Student: The target is acyl carrier protein from Beggiatoa: MSLTADDVLHTLNLLLKPEGIVLDPKKLHYQIVGDLFEEHDAGDEFVGQVLRQYQIKPQGWLEVDTIQELIDFIVQEKNTTHT

The starting antibody Fv, numbered sequentially along each chain, is: VH: QVQLVQSGAEVKKPGSSVKVSCKASGGNFSTQLIGWVRQAPGQGLEWVGSVIPIYDKTNYARKFQGRVTITADKSSNIAYMELTSLRFEDTAVYYCARVQRLYRALPDGVRAALTLVWGQGTTVTVSS VL: QSALTQPPSASGSPGQSVTISCTGTYNDIGRRNYVSWYQQHAGKVPKLMIFEVSERPSGVPDRFSGSKSGNTASLTVSGLQAEDEADYYCSSYDYSLRLIVFGGGTKLTVL

Folding the sequences together gives this model.
């Protein structure tokens, strides 16, 4: 069973629930991660939390601006066979 | 990947205004943080301000507050910096820059970085 | 006045090492690791040499290294070469000002 973008979106909403945040599926391409939060640092910590949730250890540095980019990266990483 | 191409050199008189453009190619312009940095002759780099185009969200350094307006045209992928009431000391090279947001996971945290990708610069000379 | 303090000049002979300091406050250098270093040759755009205090972008030689202790970041250039002669600027995000700040720059001369 492949991980889908909707699976990831559901998980993100579960992680954001304590903050009272629900992501708008129609705006994911425009939602900047850091702008979900009052403090600049909280967006950075959220990205880290998500990567840990999926046990992802990216090679090098991951560039992410939007929620959709984060979702796409996770889907790609978890569905790709590594050698 | 993202390239920034700026408008050509300007010669202006004191008291006038200048508007420098910065065209972005590659990436998603609307969600990029586009900043402006100036450098007077023989001087250091100085942050002017920034815009996030999708939100039209600006932030200006205190020194420039009231004289600078930074805007973006999402349809053309062009950011603008306008500086009014020009003085001789506003003679400088003005760079636009894209702020990259980079991340690497740690077992119990995150590393995060902010780096600049620079345009070629626009020389503005304020002269009588 | 620059938000971050750098020495105005530094020098060394070919093959030597030089360290350039960048001193700020908790709100810019101490709080997080957003320190970057830019090299600028005369008439050229600045080039990223170090980010995240100590990380080198692809293509930057390993004789460039960075570190931080408290509110002071350092750039070390070892094995000095003639092409290292340039201006060097540190930068960081300032949480008080909510913008990027730069050091005043250091002119590195290779003797």
């Amino acid at each position: 069973m492949s991980l889908t973008a909707d699976d990831v979106l559901h998980t993100l909403n579960l992680l954001l629930k304590p903050e009272g945040i629900v992501l708008d599926p129609k705006k994911l391409h425009y939602q900047i991660v850091g702008d979900l939060f009052e403090e600049h640092d909280a967006g950075d910590e959220f990205v880290g939390q998500v990567l840990r949730q999926y046990q992802i250890k990216p090679q090098g540095w991951l560039e992410v601006d939007t929620i959709q980019e984060l979702i796409d990266f996770i889907v790609q990483e978890k569905n790709t066979t590594h050698t | 990947q993202v390239q920034l191409v700026q408008s050509g050199a300007e010669v202006k008189k004191p008291g006038s205004s200048v508007k420098v453009s910065c065209k972005a190619s590659g990436g998603n312009f609307s969600t990029q943080l586009i900043g402006w940095v100036r450098q007077a002759p023989g001087q250091g780099l100085e942050w002017v301000g920034s815009v996030i185009p999708i939100y039209d969200k600006t932030n200006y350094a205190r020194k420039f507050q009231g004289r600078v307006t930074i805007t973006a045209d999402k349809s053309s992928n062009i950011a603008y910096m306008e500086l009014t009431s020009l003085r001789f000391e506003d003679t400088a090279v003005y760079y636009c820059a894209r702020v990259q947001r980079l991340y690497r996971a740690l077992p119990d945290g995150v590393r995060a970085a902010l780096t600049l990708v620079w345009g070629q610069g626009t020389t503005v000379t304020v002269s009588s | 006045q620059s938000a971050l303090t750098q020495p105005p000049s530094a020098s060394g002979s070919p093959g030597q090492s030089v360290t350039i300091s960048c001193t700020g406050t908790y709100n810019d250098i101490g709080r997080r690791n957003y320190v970057s270093w830019y090299q600028q040759h005369a008439g050229k755009v600045p080039k990223l040499m170090i980010f995240e205090v100590s990380e080198r972008p692809s293509g930057v030689p390993d004789r460039f290294s960075g570190s931080k202790s408290g509110n002071t970041a350092s750039l070390t250039v070892s094995g000095l070469q003639a092409e290292d002669e340039a201006d060097y600027y540190c930068s960081s995000y300032d949480y008080s000002l909510r913008l990027i700040v730069f050091g005043g720059g250091t002119k590195l001369t290779v003797l």

Tutor: Every structure and binding effect we discuss is a computational prediction, not a measurement.

Student: Heavy Arg101 only grazes target Leu62, Glu63, Val64 and Asp65. With tyrosine in its place, is binding up, down or flat?

Tutor: Far down, by prediction. The variant has no reliable pose, so its contacts are unknown. Arginine's positive charge may matter near these acidic residues, even without close contact.

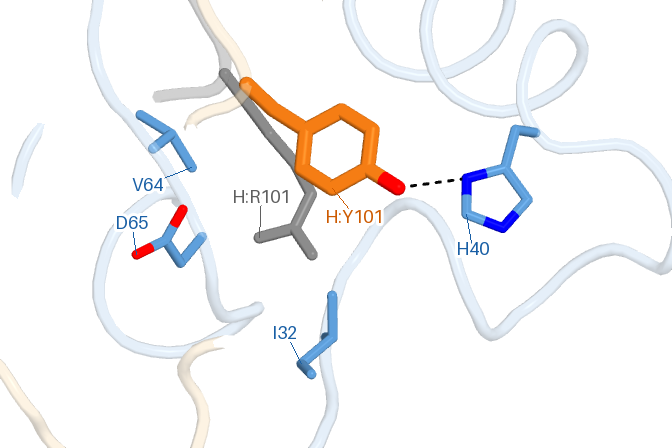
Tyrosine (orange) in place of heavy Arg101 (gray), with target Ile32, His40, Val64 and Asp65 in blue. Each close-up shows one of several predicted models, with close polar atoms joined by dashes; the description keeps to bonds found in a majority of the models.

Student: Heavy Tyr103 hydrogen-bonds to target Asp44, rests against Asp44, Val47 and Val64, and pairs backbones with Leu62. Would histidine there, plus methionine in place of heavy Arg101, hurt binding?

Tutor: Yes, it's predicted to hurt badly. No dependable pose emerges. The lost charge or the smaller ring could be responsible.

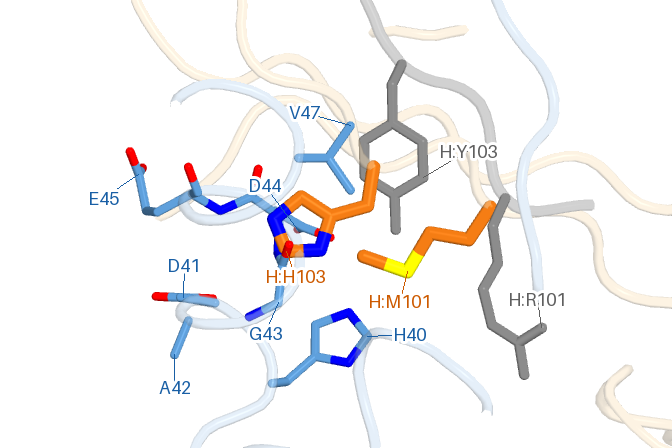
Histidine in place of heavy Tyr103 and methionine in place of heavy Arg101, overlaid on the parent's pose near target His40, Asp44 and Val47.

Student: Light Tyr34 touches target His40 and hydrogen-bonds to Asp44. Does the antibody bind better with serine in its place?

Tutor: No, predicted binding is worse. Serine makes no lasting contact and is probably too short to reach. Light Arg32 also loses its salt bridge to target Glu45, though heavy Ala105 now meets target Lys57.

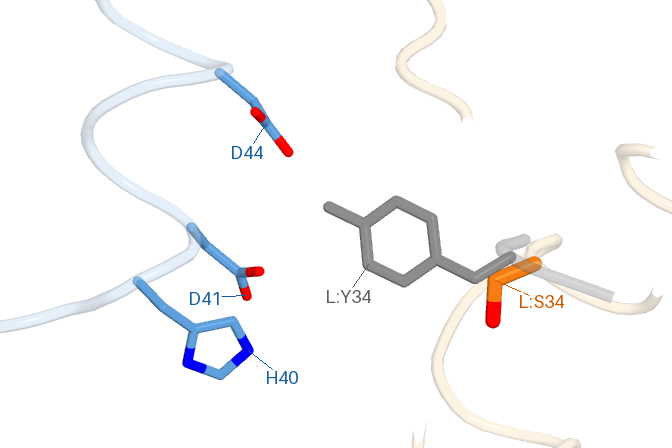
Serine in place of light Tyr34, with target His40, Asp41 and Asp44.

Student: Heavy Gln100 hydrogen-bonds to target Glu63, while heavy Leu106 has no stable contact. If built, would a variant with tyrosine in place of Gln100 and tryptophan in place of Leu106 beat the parent?

Tutor: Probably not; it's expected to fall far short. Its placement on the target is uncertain, and either bulky ring might disturb the CDR-H3 loop that carries them.

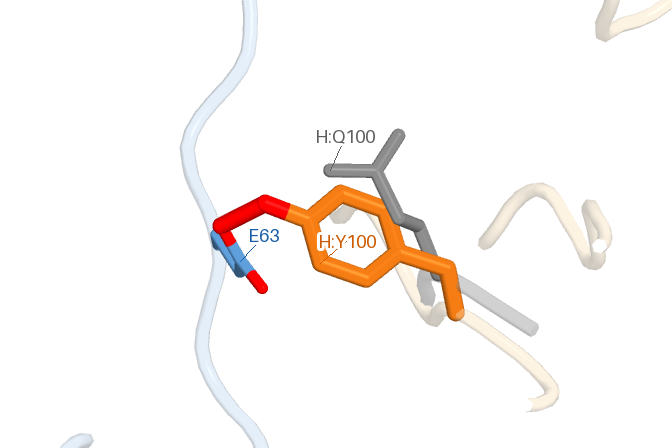
Tyrosine in place of heavy Gln100, with target Glu63.

Student: Take asparagine in place of heavy Tyr103, the ring against target Asp44, Val47 and Val64. Is that affinity-enhancing, affinity-reducing or neutral?

Tutor: Strongly affinity-reducing in the prediction, with no convincing pose. Asparagine can hydrogen-bond, but presumably lacks the reach and surface to cover the valines.

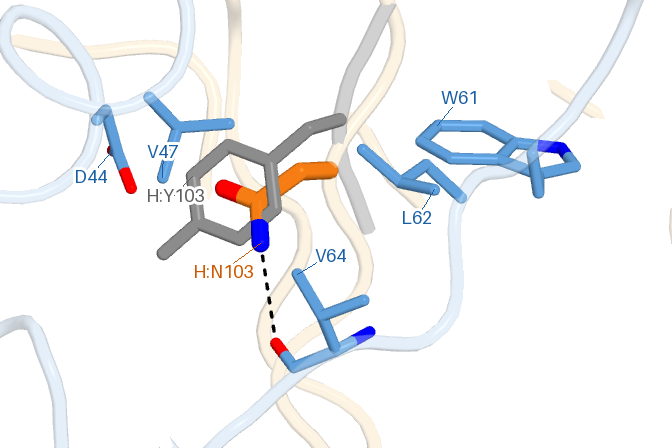
Asparagine in place of heavy Tyr103, with target Asp44, Val47, Leu62 and Val64.

Student: With glutamate in place of heavy Arg101, which skims target Glu63 and Asp65, is binding up, down or flat?

Tutor: Computed binding is sharply down. There is no trustworthy pose, but a negative charge is plausibly repelled by this acidic surface.

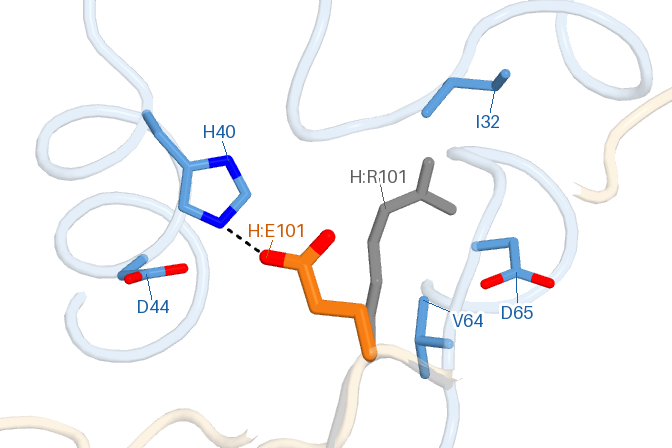
Glutamate in place of heavy Arg101, with target His40, Asp44 and Asp65.

Student: Would phenylalanine in place of heavy Gln100, the hydrogen-bond partner of target Glu63, hurt binding?

Tutor: Yes, it's predicted to hurt a lot, leaving the pose unresolved. A nonpolar ring cannot replace that hydrogen bond, so it likely makes a poor neighbor for the carboxylate.

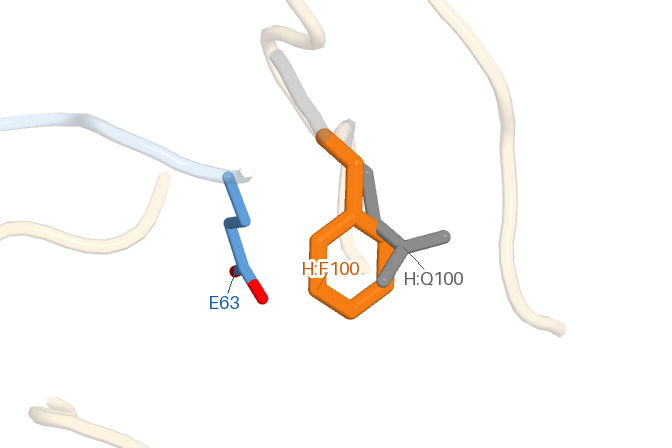
Phenylalanine in place of heavy Gln100, with target Glu63.

Student: In CDR-H2, heavy Ile52 just brushes target Ile32 and Asp35. Heavy Tyr55 lies against both and hydrogen-bonds to the target backbone at Tyr30 and Ile32. Is binding better with arginine in place of Ile52 and leucine in place of Tyr55?

Tutor: Yes, it's predicted to be better, and this becomes the parent. Heavy Arg52 rests on target Ile32 and forms a salt bridge with Asp65. Heavy Leu55 keeps only glancing contacts, and light Tyr34 leaves target His40. The bridge may outweigh those losses, though the changes come together.

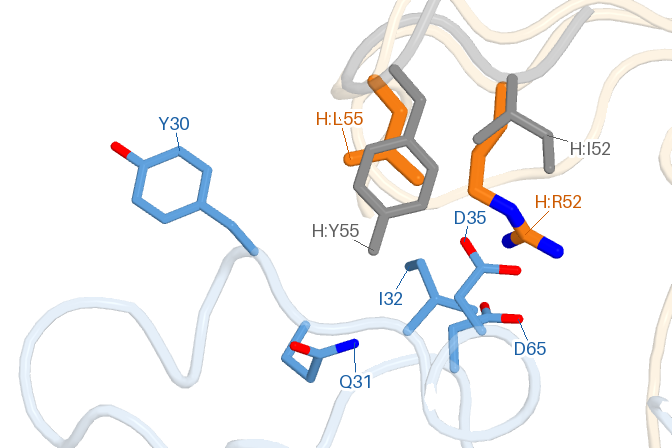
Arginine in place of heavy Ile52 and leucine in place of heavy Tyr55, with target Tyr30, Ile32, Asp35 and Asp65.

Student: Heavy Lys57 forms a salt bridge with target Asp35, and heavy Leu102 sits against target Trp61 and Glu63. Would a variant with histidine in place of Lys57 and methionine in place of Leu102 beat the parent?

Tutor: Probably not; it's expected to fall short. Methionine keeps leucine's contacts, while the shorter, mostly neutral histidine loses the bridge, which seems the likelier cause.

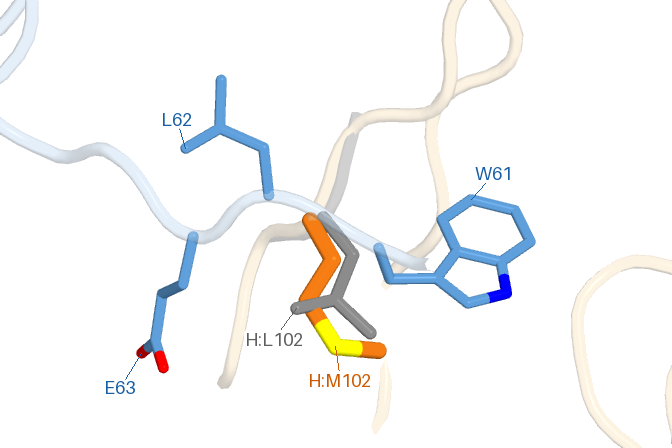
Methionine in place of heavy Leu102, with target Trp61, Leu62 and Glu63.

Student: Heavy Arg52 bridges to target Asp65, and light Arg32 to target Asp41 and Glu45. How would you classify methionine in place of the former with lysine in place of the latter?

Tutor: Affinity-reducing, as modelled. Methionine still touches target Ile32 and lysine target Asp41, but their salt bridges disappear, as does one the parent makes between heavy Arg101 and target Asp44. Lost charge pairing probably explains it, without singling out either change.

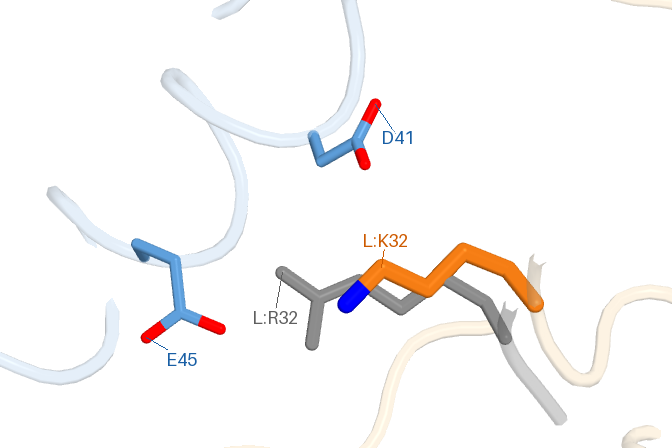
Lysine in place of light Arg32, with target Asp41 and Glu45.

Student: With arginine in place of heavy Gln100, which hydrogen-bonds to target Glu63, is binding up, down or flat?

Tutor: Up, by prediction, and the change is carried forward. Arginine lies along target Glu63 and forms a salt bridge with it. This site appears to want a flexible hydrogen-bond donor, preferably charged, which also fits the poor showing of the aromatic rings.

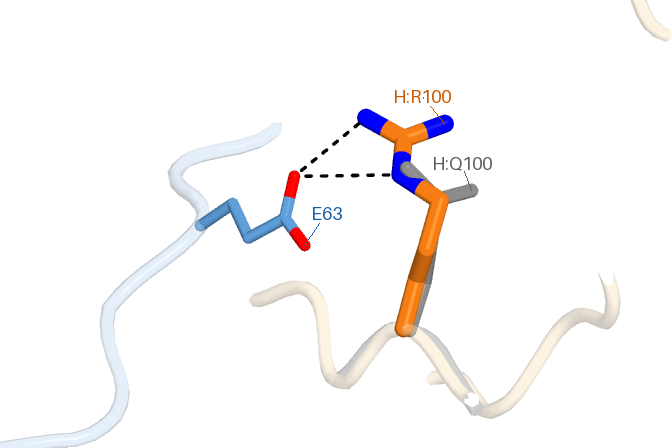
Arginine in place of heavy Gln100, with target Glu63.

Student: Heavy Ala112 touches target Asp44. Would valine in its place hurt binding?

Tutor: No, it's actually predicted to help, and it joins the parent. Valine touches the same residue. It may fill the space more snugly, but the contacts alone don't explain the gain.

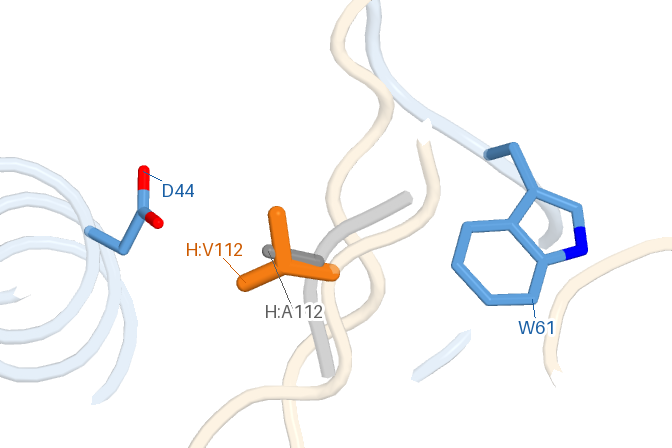
Valine in place of heavy Ala112, with target Asp44 and Trp61.

Student: Heavy Arg111 leans on target Trp61. Does the antibody bind better with glutamine in its place?

Tutor: No, predicted binding is about the same, so the parent stays. Glutamine also leans on the tryptophan, suggesting that this contact needs no charge.

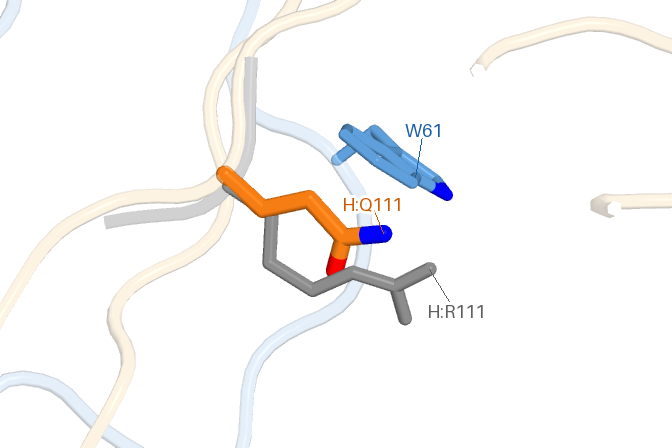
Glutamine in place of heavy Arg111, with target Trp61.

Student: Heavy Val112 sits against target Asp44, and light Tyr34 hydrogen-bonds to it. Assuming a variant with arginine in place of each were built, would it beat the parent?

Tutor: Probably not; it's expected to fall far short. Both arginines bridge to target Asp41 and Asp44. However, heavy Arg101 loses its bridge to target Asp44, light Arg32 loses target Glu45, and light Glu52 leaves target Trp61. The newcomers may crowd acids that already have partners.

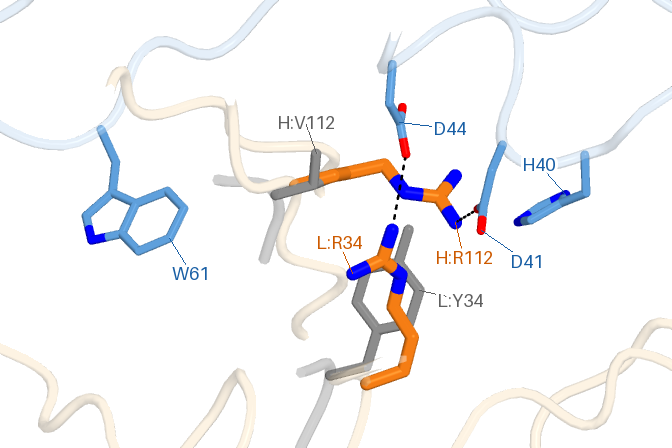
Arginine in place of heavy Val112 and light Tyr34, with target His40, Asp41, Asp44 and Trp61.

Student: Heavy Tyr103 still hydrogen-bonds to target Asp44 and covers Val47. Is methionine in its place affinity-enhancing, affinity-reducing or neutral?

Tutor: Severely affinity-reducing, as computed. Methionine touches target Val47 and Leu62 and keeps the backbone bond, but loses Asp44. Heavy Arg52 and light Arg31 lose salt bridges, and heavy Val110 leaves target Gly48, though heavy Thr31 gains a hydrogen bond to target Glu69. Hydrophobic contact alone seems unable to replace a ring tipped with a hydroxyl.

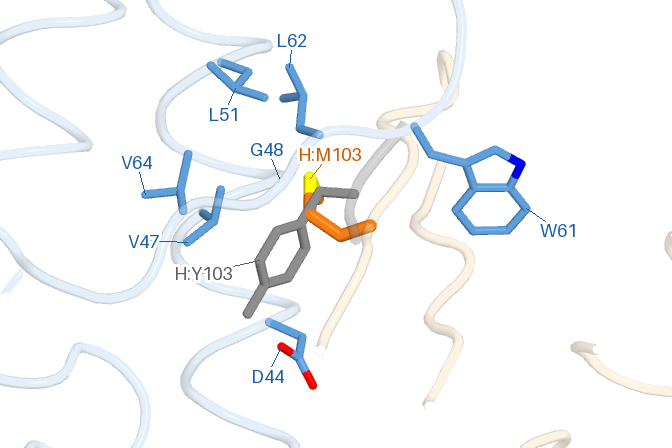
Methionine in place of heavy Tyr103, with target Asp44, Val47, Gly48 and Leu62.

Student: Heavy Arg104 lies against target Pro58, Gly60 and Trp61. Light Tyr95 touches target His40 and Asp41, hydrogen-bonding to the latter. With glycine in place of Arg104 and phenylalanine in place of Tyr95, is binding up, down or flat?

Tutor: Predicted binding is up, making this the parent. Glycine hardly meets the target, phenylalanine keeps only the packing against target Asp41, and heavy Ala105 leaves target Leu51. Light Arg98 gains a salt bridge to target Glu39. That bridge or a more relaxed loop may help, but neither change can take the credit alone.

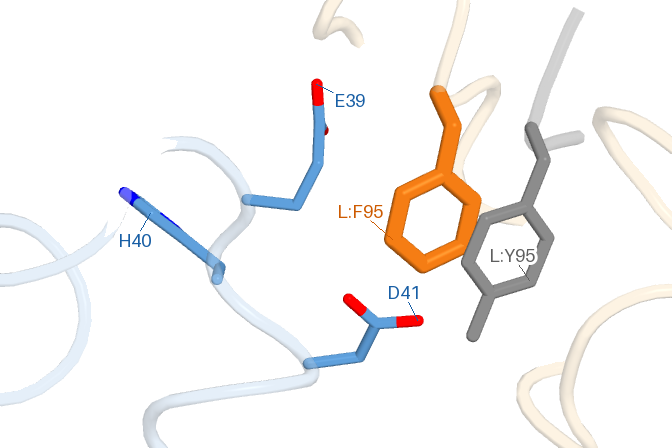
Phenylalanine in place of light Tyr95, with target Glu39, His40 and Asp41.

Student: Heavy Ile54 rests on target Tyr30, and heavy Arg101 bridges to target Asp44. Would aspartate in place of Ile54 and glutamine in place of Arg101 hurt binding?

Tutor: Yes, they're predicted to hurt greatly. Both new residues make only faint contact. Heavy Arg52 loses its bridge to target Asp65, and heavy Tyr103 its hydrogen bond to target Asp44, although light Arg31 gains target Glu39 and light Tyr93 gains target His40. Losing heavy Arg101 is a likely cause, given its other replacements, but the aspartate may contribute.

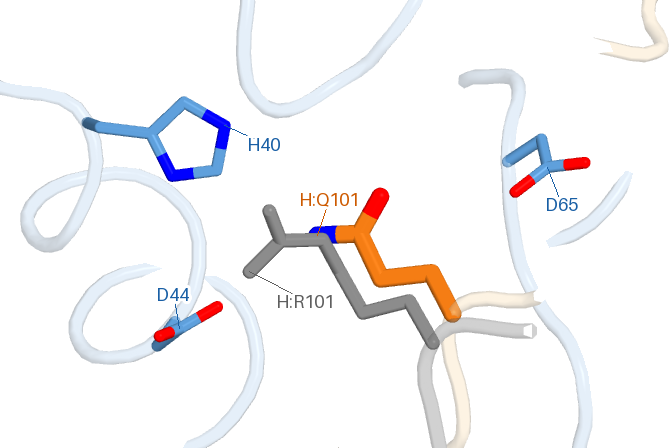
Glutamine in place of heavy Arg101, with target His40, Asp44 and Asp65.

Student: Heavy Ala113 touches target Trp61, and light Arg98 bridges to target Glu39. Is binding better with tyrosine in place of Ala113 and histidine in place of that arginine?

Tutor: No, it's predicted to be worse. Tyrosine stays on the tryptophan, but histidine has no steady partner. Heavy Arg100 loses its packing against target Glu63, and light Glu52 leaves target Trp61. New contacts, including a backbone hydrogen bond from heavy Gly109 to target Arg52, apparently don't compensate. The lost bridge or the added bulk could be responsible.

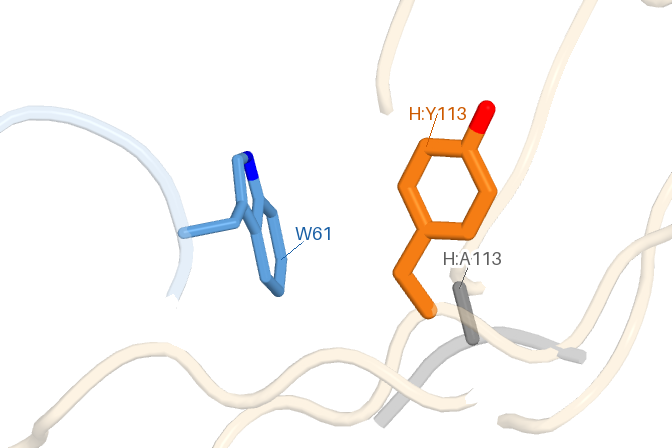
Tyrosine in place of heavy Ala113, with target Trp61.

Student: Which design is best overall?

Tutor: The one that carries heavy Arg52, Leu55, Arg100, Gly104 and Val112 with light Phe95. It's predicted to bind far better than the start, with a confidently modelled interface. Its sequence is: VH: QVQLVQSGAEVKKPGSSVKVSCKASGGNFSTQLIGWVRQAPGQGLEWVGSVRPILDKTNYARKFQGRVTITADKSSNIAYMELTSLRFEDTAVYYCARVRRLYGALPDGVRVALTLVWGQGTTVTVSS VL: QSALTQPPSASGSPGQSVTISCTGTYNDIGRRNYVSWYQQHAGKVPKLMIFEVSERPSGVPDRFSGSKSGNTASLTVSGLQAEDEADYYCSSYDFSLRLIVFGGGTKLTVL

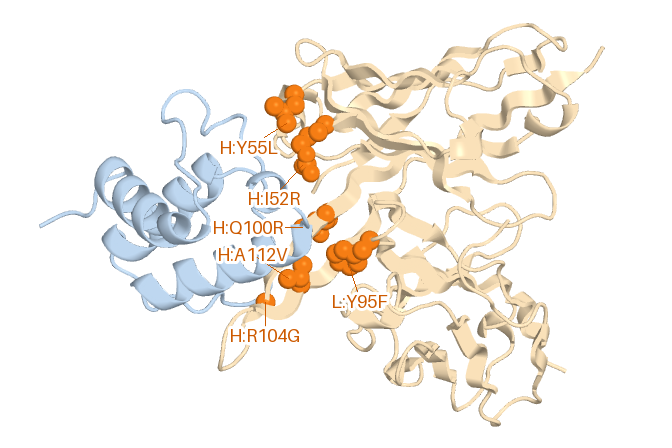
The final complex, with the target pale blue, the binder pale orange and side chains that differ from the start as orange spheres.

Student: What does this target want from a binder?

Tutor: The predictions favor long, positive side chains that reach its acids. On the heavy chain, Arg52 pairs with target Asp65, Lys57 with target Asp35, Arg98 and Arg100 with target Glu63, and Arg101 with target Asp44. On the light chain, Arg31 and Arg32 cover target Asp41 and Glu45, and Arg98 meets target Glu39.

They also favor tyrosines at heavy 103 and light 34 for hydrogen bonds to target Asp44, with a compact valine at heavy 112 alongside. Nonpolar contacts complete the fit, with heavy Leu102 and Ala113 on target Trp61, and heavy Ile54 and Leu55 on target Tyr30. Heavy 104 and 111 appear not to need their charges.

The predictions argue against replacing heavy Arg101 or Tyr103, putting an aromatic ring at heavy 100, or crowding more arginines around target Asp44. Added positive charge seems to help where it fits without displacing an existing salt bridge.